The starting design is a 94-residue minibinder against a spike base protein of the RCAP_Rcc01079 family, possibly a single domain of it.

Target: MAVGDLTHQPAYQDRVTLFPSHAEVVTPSDAQDFESPVGIMAGGAGDVTAVPALSPGAAAVTVTLEAGQFVPFLCRRVNATGTTATNIVAVW

Starting design: SPFEGYGLDGALLYERQIGDLLYTITIPIFKNPKTGEVKLLMTMFVFDKNGKLIEKKELDDKEQLEVMEFLVKKFPDNEKIKEVYEIVKKIVNN

Folding the sequences together gives this model.
Amino acid sequence: MAVGDLTHQPAYQDRVTLFPSHAEVVTPSDAQDFESPVGIMAGGAGDVTAVPALSPGAAAVTVTLEAGQFVPFLCRRVNATGTTATNIVAVW
Amino acid sequence: SPFEGYGLDGALLYERQIGDLLYTITIPIFKNPKTGEVKLLMTMFVFDKNGKLIEKKELDDKEQLEVMEFLVKKFPDNEKIKEVYEIVKKIVNN
Repeated sequence: MAVGDLTHQPAYQDRVTLFPSHAEVVTPSDAQDFESPVGIMAGGAGDVTAVPALSPGAAAVTVTLEAGQFVPFLCRRVNATGTTATNIVAVW
Repeated sequence: SPFEGYGLDGALLYERQIGDLLYTITIPIFKNPKTGEVKLLMTMFVFDKNGKLIEKKELDDKEQLEVMEFLVKKFPDNEKIKEVYEIVKKIVNN
């Protein structure tokens, strides 16, 4: 996939989300949702298994991240199962 | 970590659906509080219609500039996007 596909094709749906610099370390949990959807960064590289904010049925998506990369969607929970990344940080 | 000594100073997430594919761009912004230096990391993710990640790409300098030129044009009133665009221009031109 090329960046040109993103910038030159007509969009059917667009969304921009801005996260301020508030940050807190997250303890992954298979049960506990955040009070509100947040951005999620991996401080240490690994897999993050997170439930997107609008996910039906609490379905999770696993994304492999390098240190400092963000999960590419708003998250309502980071599951312990399937998460190997370290120093996971919520941002809002 | 390439961001040792830096703190997270905000982030931008852009999502765009093109056909059956969901394109996303993540742009965390890192600032060194001692020097004032700013770094960012721009990563593109592409998901299929079933939510499976099919591509992940850290963008090079030219790609970062292309994305920001597009976003500034698409969201001309967004001050944070303008700010990020200026950061990327400095990075690419230095």

The binder's first strand pairs, backbone to backbone, with target Q13 to F19. Its sheet covers a hydrophobic patch around target F70 and P72, while its helices reach target V3, T7, V16 and L18. Nothing has been assayed: all structures and binding effects are model predictions.

Each variant is compared with the parent sequence, the best design so far, and its substitutions are carried forward only where stated. Residues belong to the binder unless marked as the target's.

Problem: What do L12F and E15P do to the strength of the complex?

Solution: They are predicted to weaken it, and the binder cannot be placed reliably. In the parent's first strand, L12 touches target V16 and L18, and E15 pairs with target R15. Proline lacks a backbone NH and plausibly breaks that pairing, although L12F may contribute.

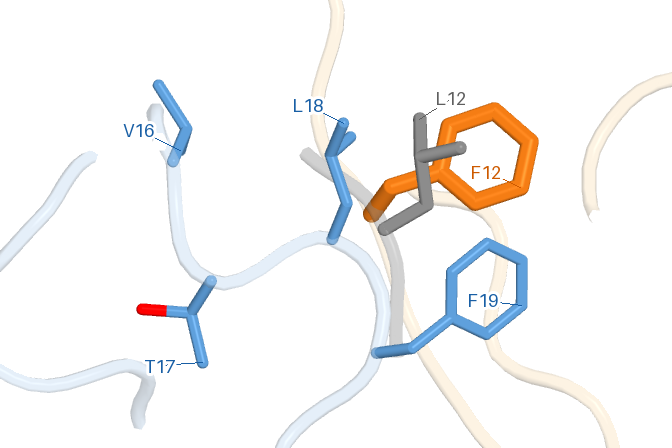
L12F beside target V16, T17, L18 and F19, with the old side chain gray, the new one orange and target residues blue. These views use one predicted model apiece and draw its polar contacts as dashes; the discussion ignores those that don't recur across predictions.

Problem: Does the E15F variant lose or gain affinity relative to the parent sequence?

Solution: It loses predicted affinity. The new ring leans on target Q13, the backbone bond to target R15 disappears, and the binder shifts. Glutamate probably suits this spot better because it complements the arginine's charge.

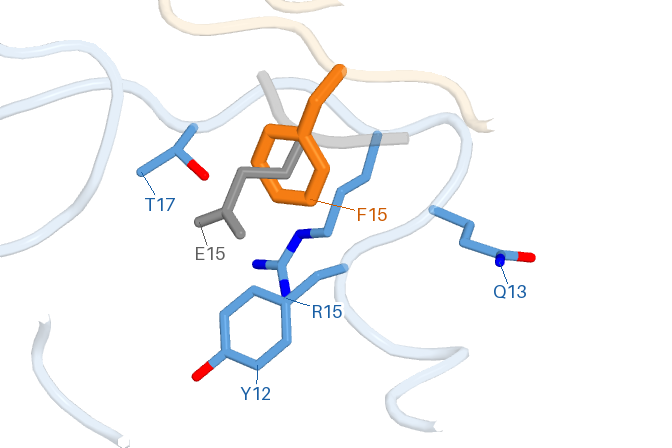
E15F with target Y12, Q13, R15 and T17.

Problem: What is the predicted binding consequence of F45W?

Solution: Improvement. Both rings at this third-strand position rest against target V63, L65 and P72, so the larger indole presumably fills the same hydrophobic surface more fully. F45W joins the parent sequence.

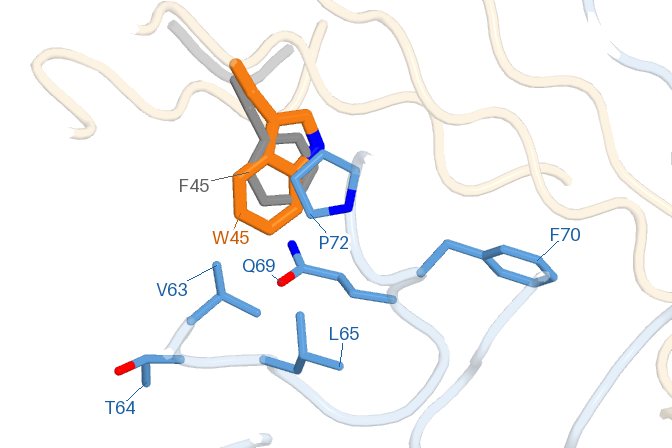
F45W with target V63, L65 and P72.

Problem: Should G19M with L41Y and E55F be considered a gain-of-binding variant?

Solution: No, predicted binding falls sharply, leaving no dependable arrangement. In the parent, loop residue G19 grazes target Y12, L41 lies against target G68 and Q69, and E55 hydrogen-bonds to the backbone of target M1. Phenylalanine cannot make that bond, and the other substitutions add bulk; any could be responsible.

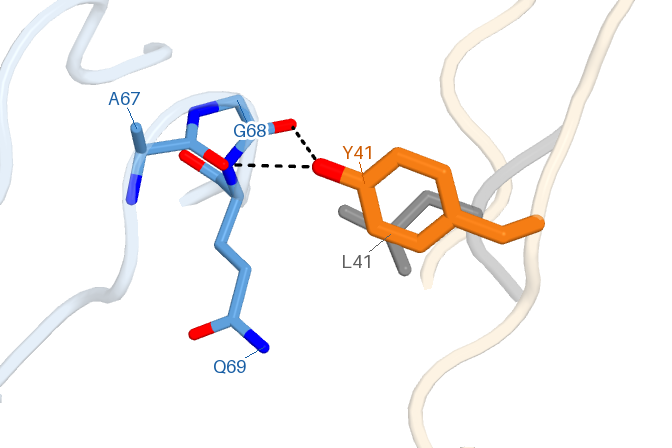
L41Y near target A67, G68 and Q69.

Problem: How do D9M and Y14H look for binding?

Solution: Unremarkable, with predicted binding about unchanged. Position 9 stays at the fringe of the interface. Histidine at 14 keeps the hydrogen bond to target D14 and the contact with target V16, which may be why this first-strand swap is tolerated.

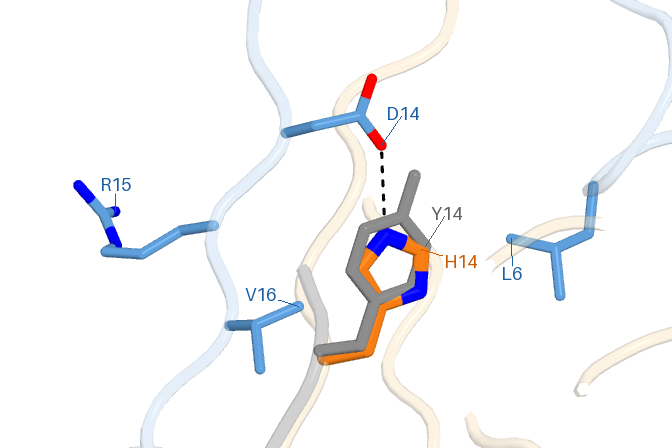
Y14H with target L6, D14, R15 and V16.

Problem: What do L13M, Y23W and G51E do to the strength of the complex?

Solution: They strengthen it in the model. M13 keeps its backbone bond to target T17 and adds target F19 to its contacts with target P72 and F73. On the second strand, W23 extends beyond target D5 and L6 to target M1 and A2, while loop residue E51 brushes target V61. Broader hydrophobic coverage is a likely reason, though no substitution is isolated. All three are carried forward.

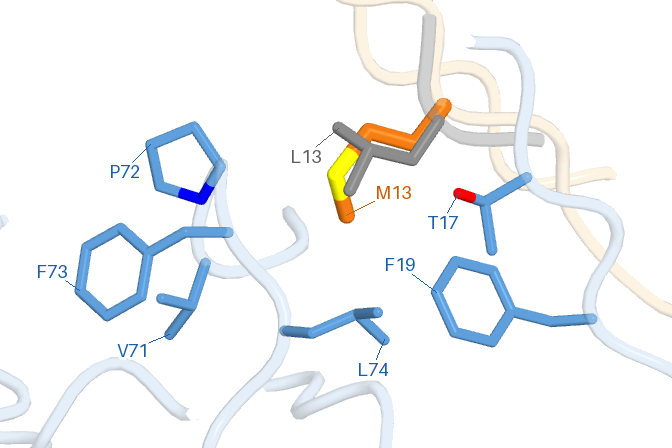
L13M among target T17, F19, P72 and F73.

Problem: Does the variant with R16K and F47V lose or gain affinity?

Solution: It is expected to lose affinity. K16 preserves the hydrogen bonds to the backbone of target L6, Q9 and P10, but V47 on the third strand scarcely reaches target P72. Losing the ring against that proline is a plausible cause, though both substitutions may matter.

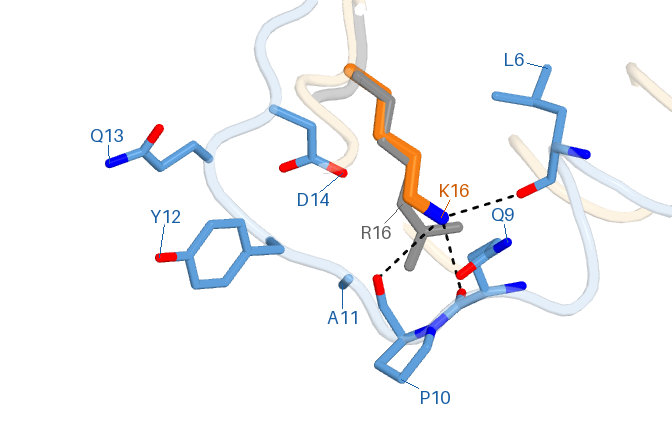
R16K with target L6, Q9, P10 and D14.

Problem: How would you briefly describe the binding consequence of T26W?

Solution: A large predicted decline. T26 on the second strand touches target F70 and P72. Tryptophan also reaches target F19 and F73, but M13 loses its hold on target F19, P72 and F73. The indole apparently displaces a neighbor from a site that is already filled.

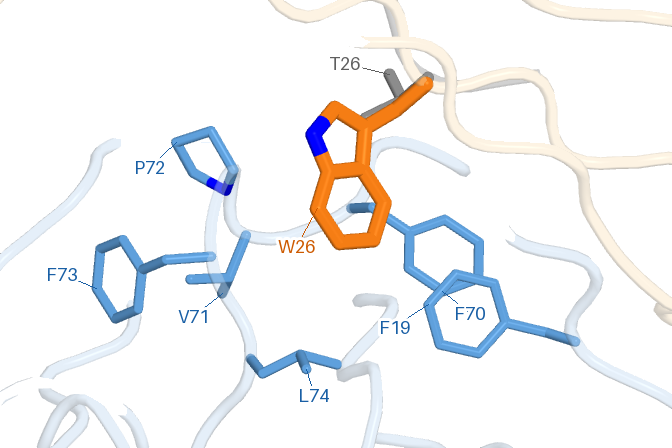
T26W among target F19, F70, P72 and F73.

Problem: Do M13E, E15L and R16S make a gain-of-binding variant?

Solution: No, modelled binding is far poorer, with no trustworthy placement. M13E brings charge to a hydrophobic patch, E15L removes the parent's salt bridge to target R15, and R16S shortens a hydrogen-bonding side chain. Their individual costs cannot be separated.

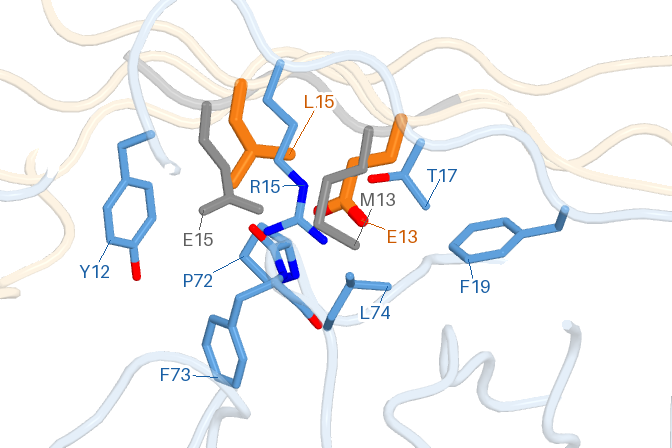
M13E and E15L with target R15, T17, F19, P72 and F73.

Problem: How do M13K and E66Q look for binding?

Solution: Very poor; predicted binding deteriorates greatly and the binder's position becomes uncertain. E66Q alters a first-helix residue that hydrogen-bonds to target G4 and T7. Still, variants with either charge at position 13 fare badly, suggesting that target F19, P72 and F73 need a nonpolar partner.

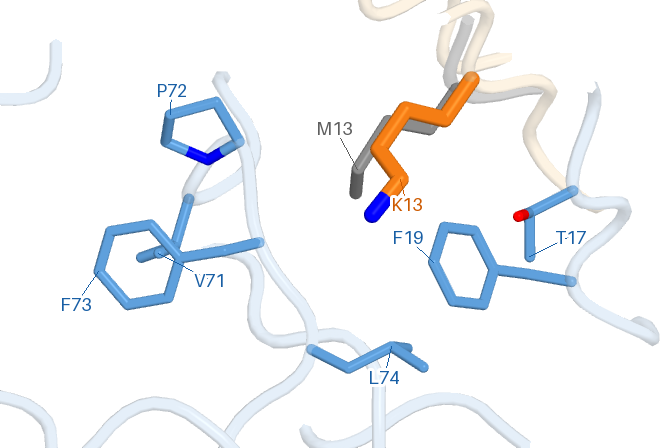
M13K facing target F19, P72 and F73.

Problem: What do D9N and L59F do to the strength of the complex?

Solution: They weaken the computed complex. Position 9 still only skims target S21, and loop position 59 still meets target V3. However, E66 loses its hydrogen bonds to target G4 and T7, perhaps because the bulkier ring nudges the target's N-terminal helix.

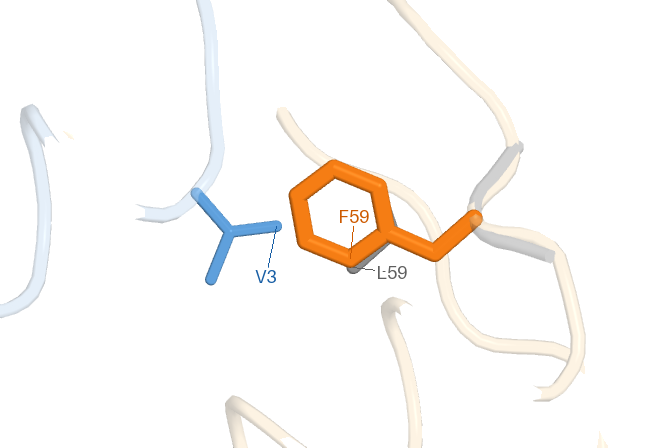
L59F next to target V3.

Problem: Is affinity lost or gained with A11I and W45L?

Solution: Much predicted affinity is lost, and no credible complex emerges. A11 pairs with the backbone of target F19 and nestles against that residue and target F70, where branched isoleucine may not fit. Leucine at 45 probably also covers less of target V63, L65 and P72.

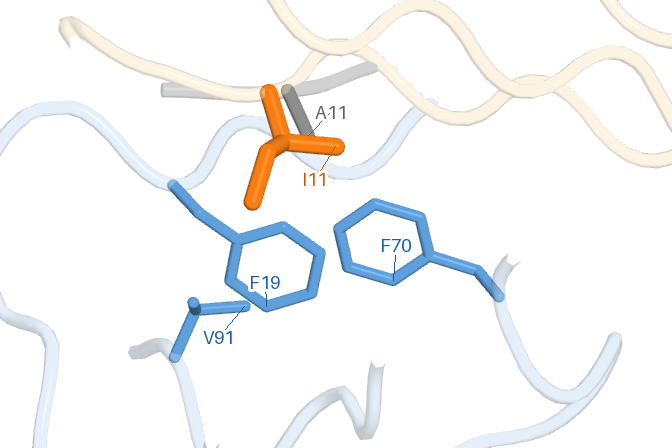
A11I with target F19, F70 and V91.

Problem: Which word describes the predicted binding consequence of W23L, L41V and K80F?

Solution: Decline. L23 retains target L6 but gives up target M1, A2 and D5, and V41 on the third strand hardly reaches target G68 and Q69. F80 on the second helix meets target L18, as lysine does. The smaller side chains seem the likelier cause.

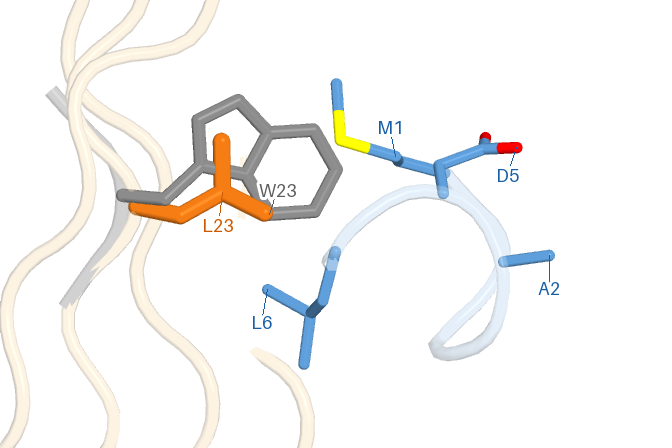
W23L with target M1, A2, D5 and L6.

Problem: Should V46L be considered a gain-of-binding variant?

Solution: No, its predicted effect is about neutral. Valine on the third strand rests against target M1, whereas leucine only grazes target M1 and L6. Gains and losses elsewhere may cancel out.

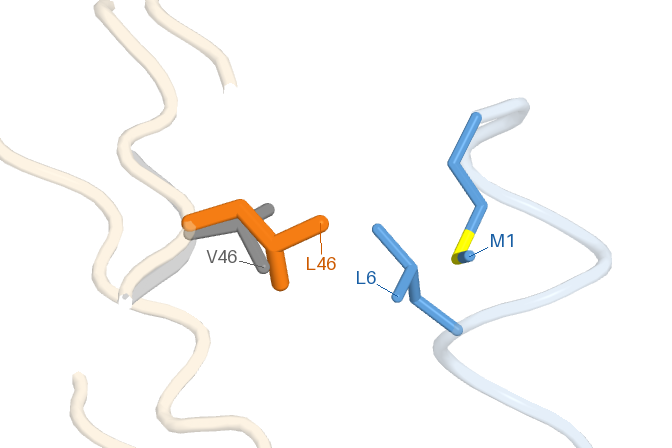
V46L near target M1 and L6.

Problem: How do L8F and R16A look for binding?

Solution: Promising: predicted binding improves. On the first strand, F8 keeps target M41, F70 and V91 and adds target S21. A16 gives up arginine's hydrogen bonds, but Q17 gains a backbone bond to target Y12. Fuller packing, extended strand pairing or both could explain the gain. Both substitutions enter the parent sequence.

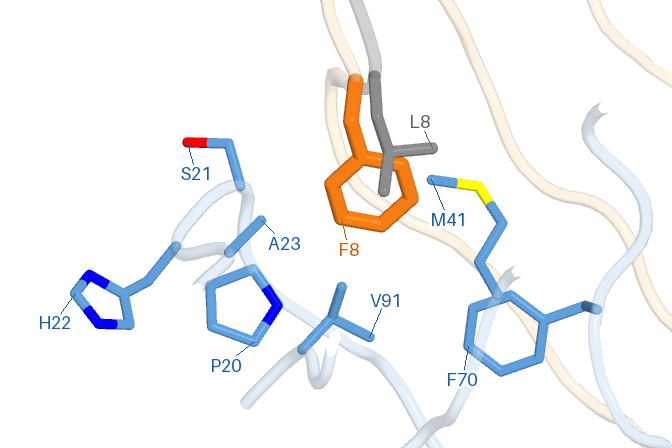
L8F among target S21, M41, F70 and V91.

Problem: What do A11L, G19Y and F75Y do to the strength of the complex?

Solution: They are predicted to weaken it greatly. L11 keeps target F19 and F70, Y75 keeps target V16, and Y19 adds hydrogen bonds to target D5 and Q9, so these contacts do not explain the drop. Elsewhere, F8 loses target M41 and T26 loses target F70. Crowding at position 11 would fit both this result and the A11I variant, but remains unproven.

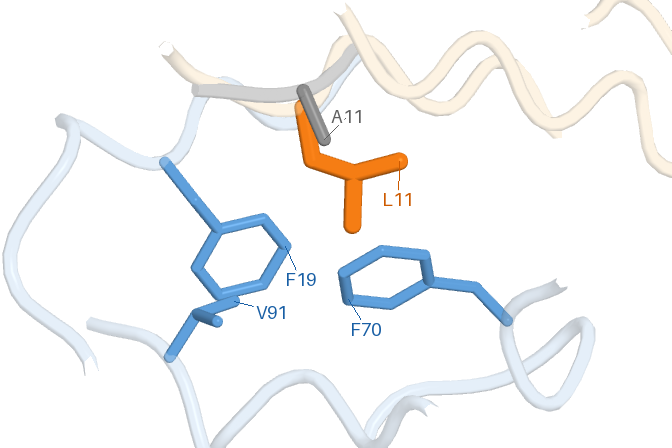
A11L with target F19, F70 and V91.

The best design overall carries L8F, L13M, R16A, Y23W, F45W and G51E. It is predicted to bind far better than the start, with a confidently modelled interface.

Final design: SPFEGYGFDGALMYEAQIGDLLWTITIPIFKNPKTGEVKLLMTMWVFDKNEKLIEKKELDDKEQLEVMEFLVKKFPDNEKIKEVYEIVKKIVNN

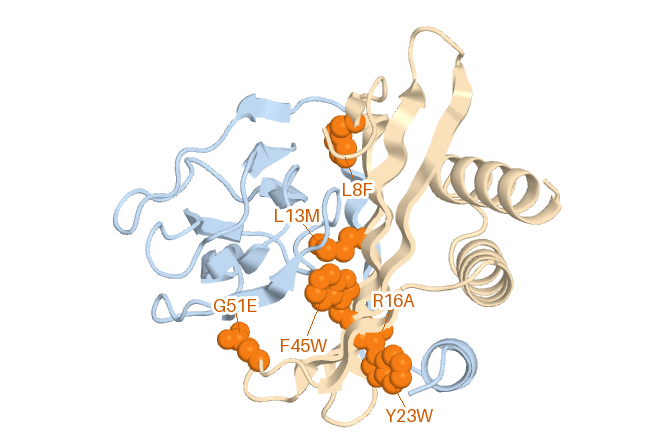
The final complex, with the target pale blue, the binder pale orange and side chains that differ from the start as orange spheres.

The predictions favor a binder whose first strand pairs with target Y12 to F19 through positions 11, 13, 15 and 17, with glutamate at 15 opposite target R15. They favor tryptophan at 45 over target V63, L65 and P72, the only gain traced to a single substitution. Combined variants also support phenylalanine at 8, methionine at 13, tryptophan at 23 against the target's N-terminus, and an aromatic ring at 47. Arginine at 16 is dispensable, at least alongside F8.

The predictions argue against a bulky ring at 26 or 15 and, less directly, against larger residues at 11, charge at 13 and proline in the pairing strand. Extra bulk appears to help where it covers open hydrophobic surface without displacing a neighbor.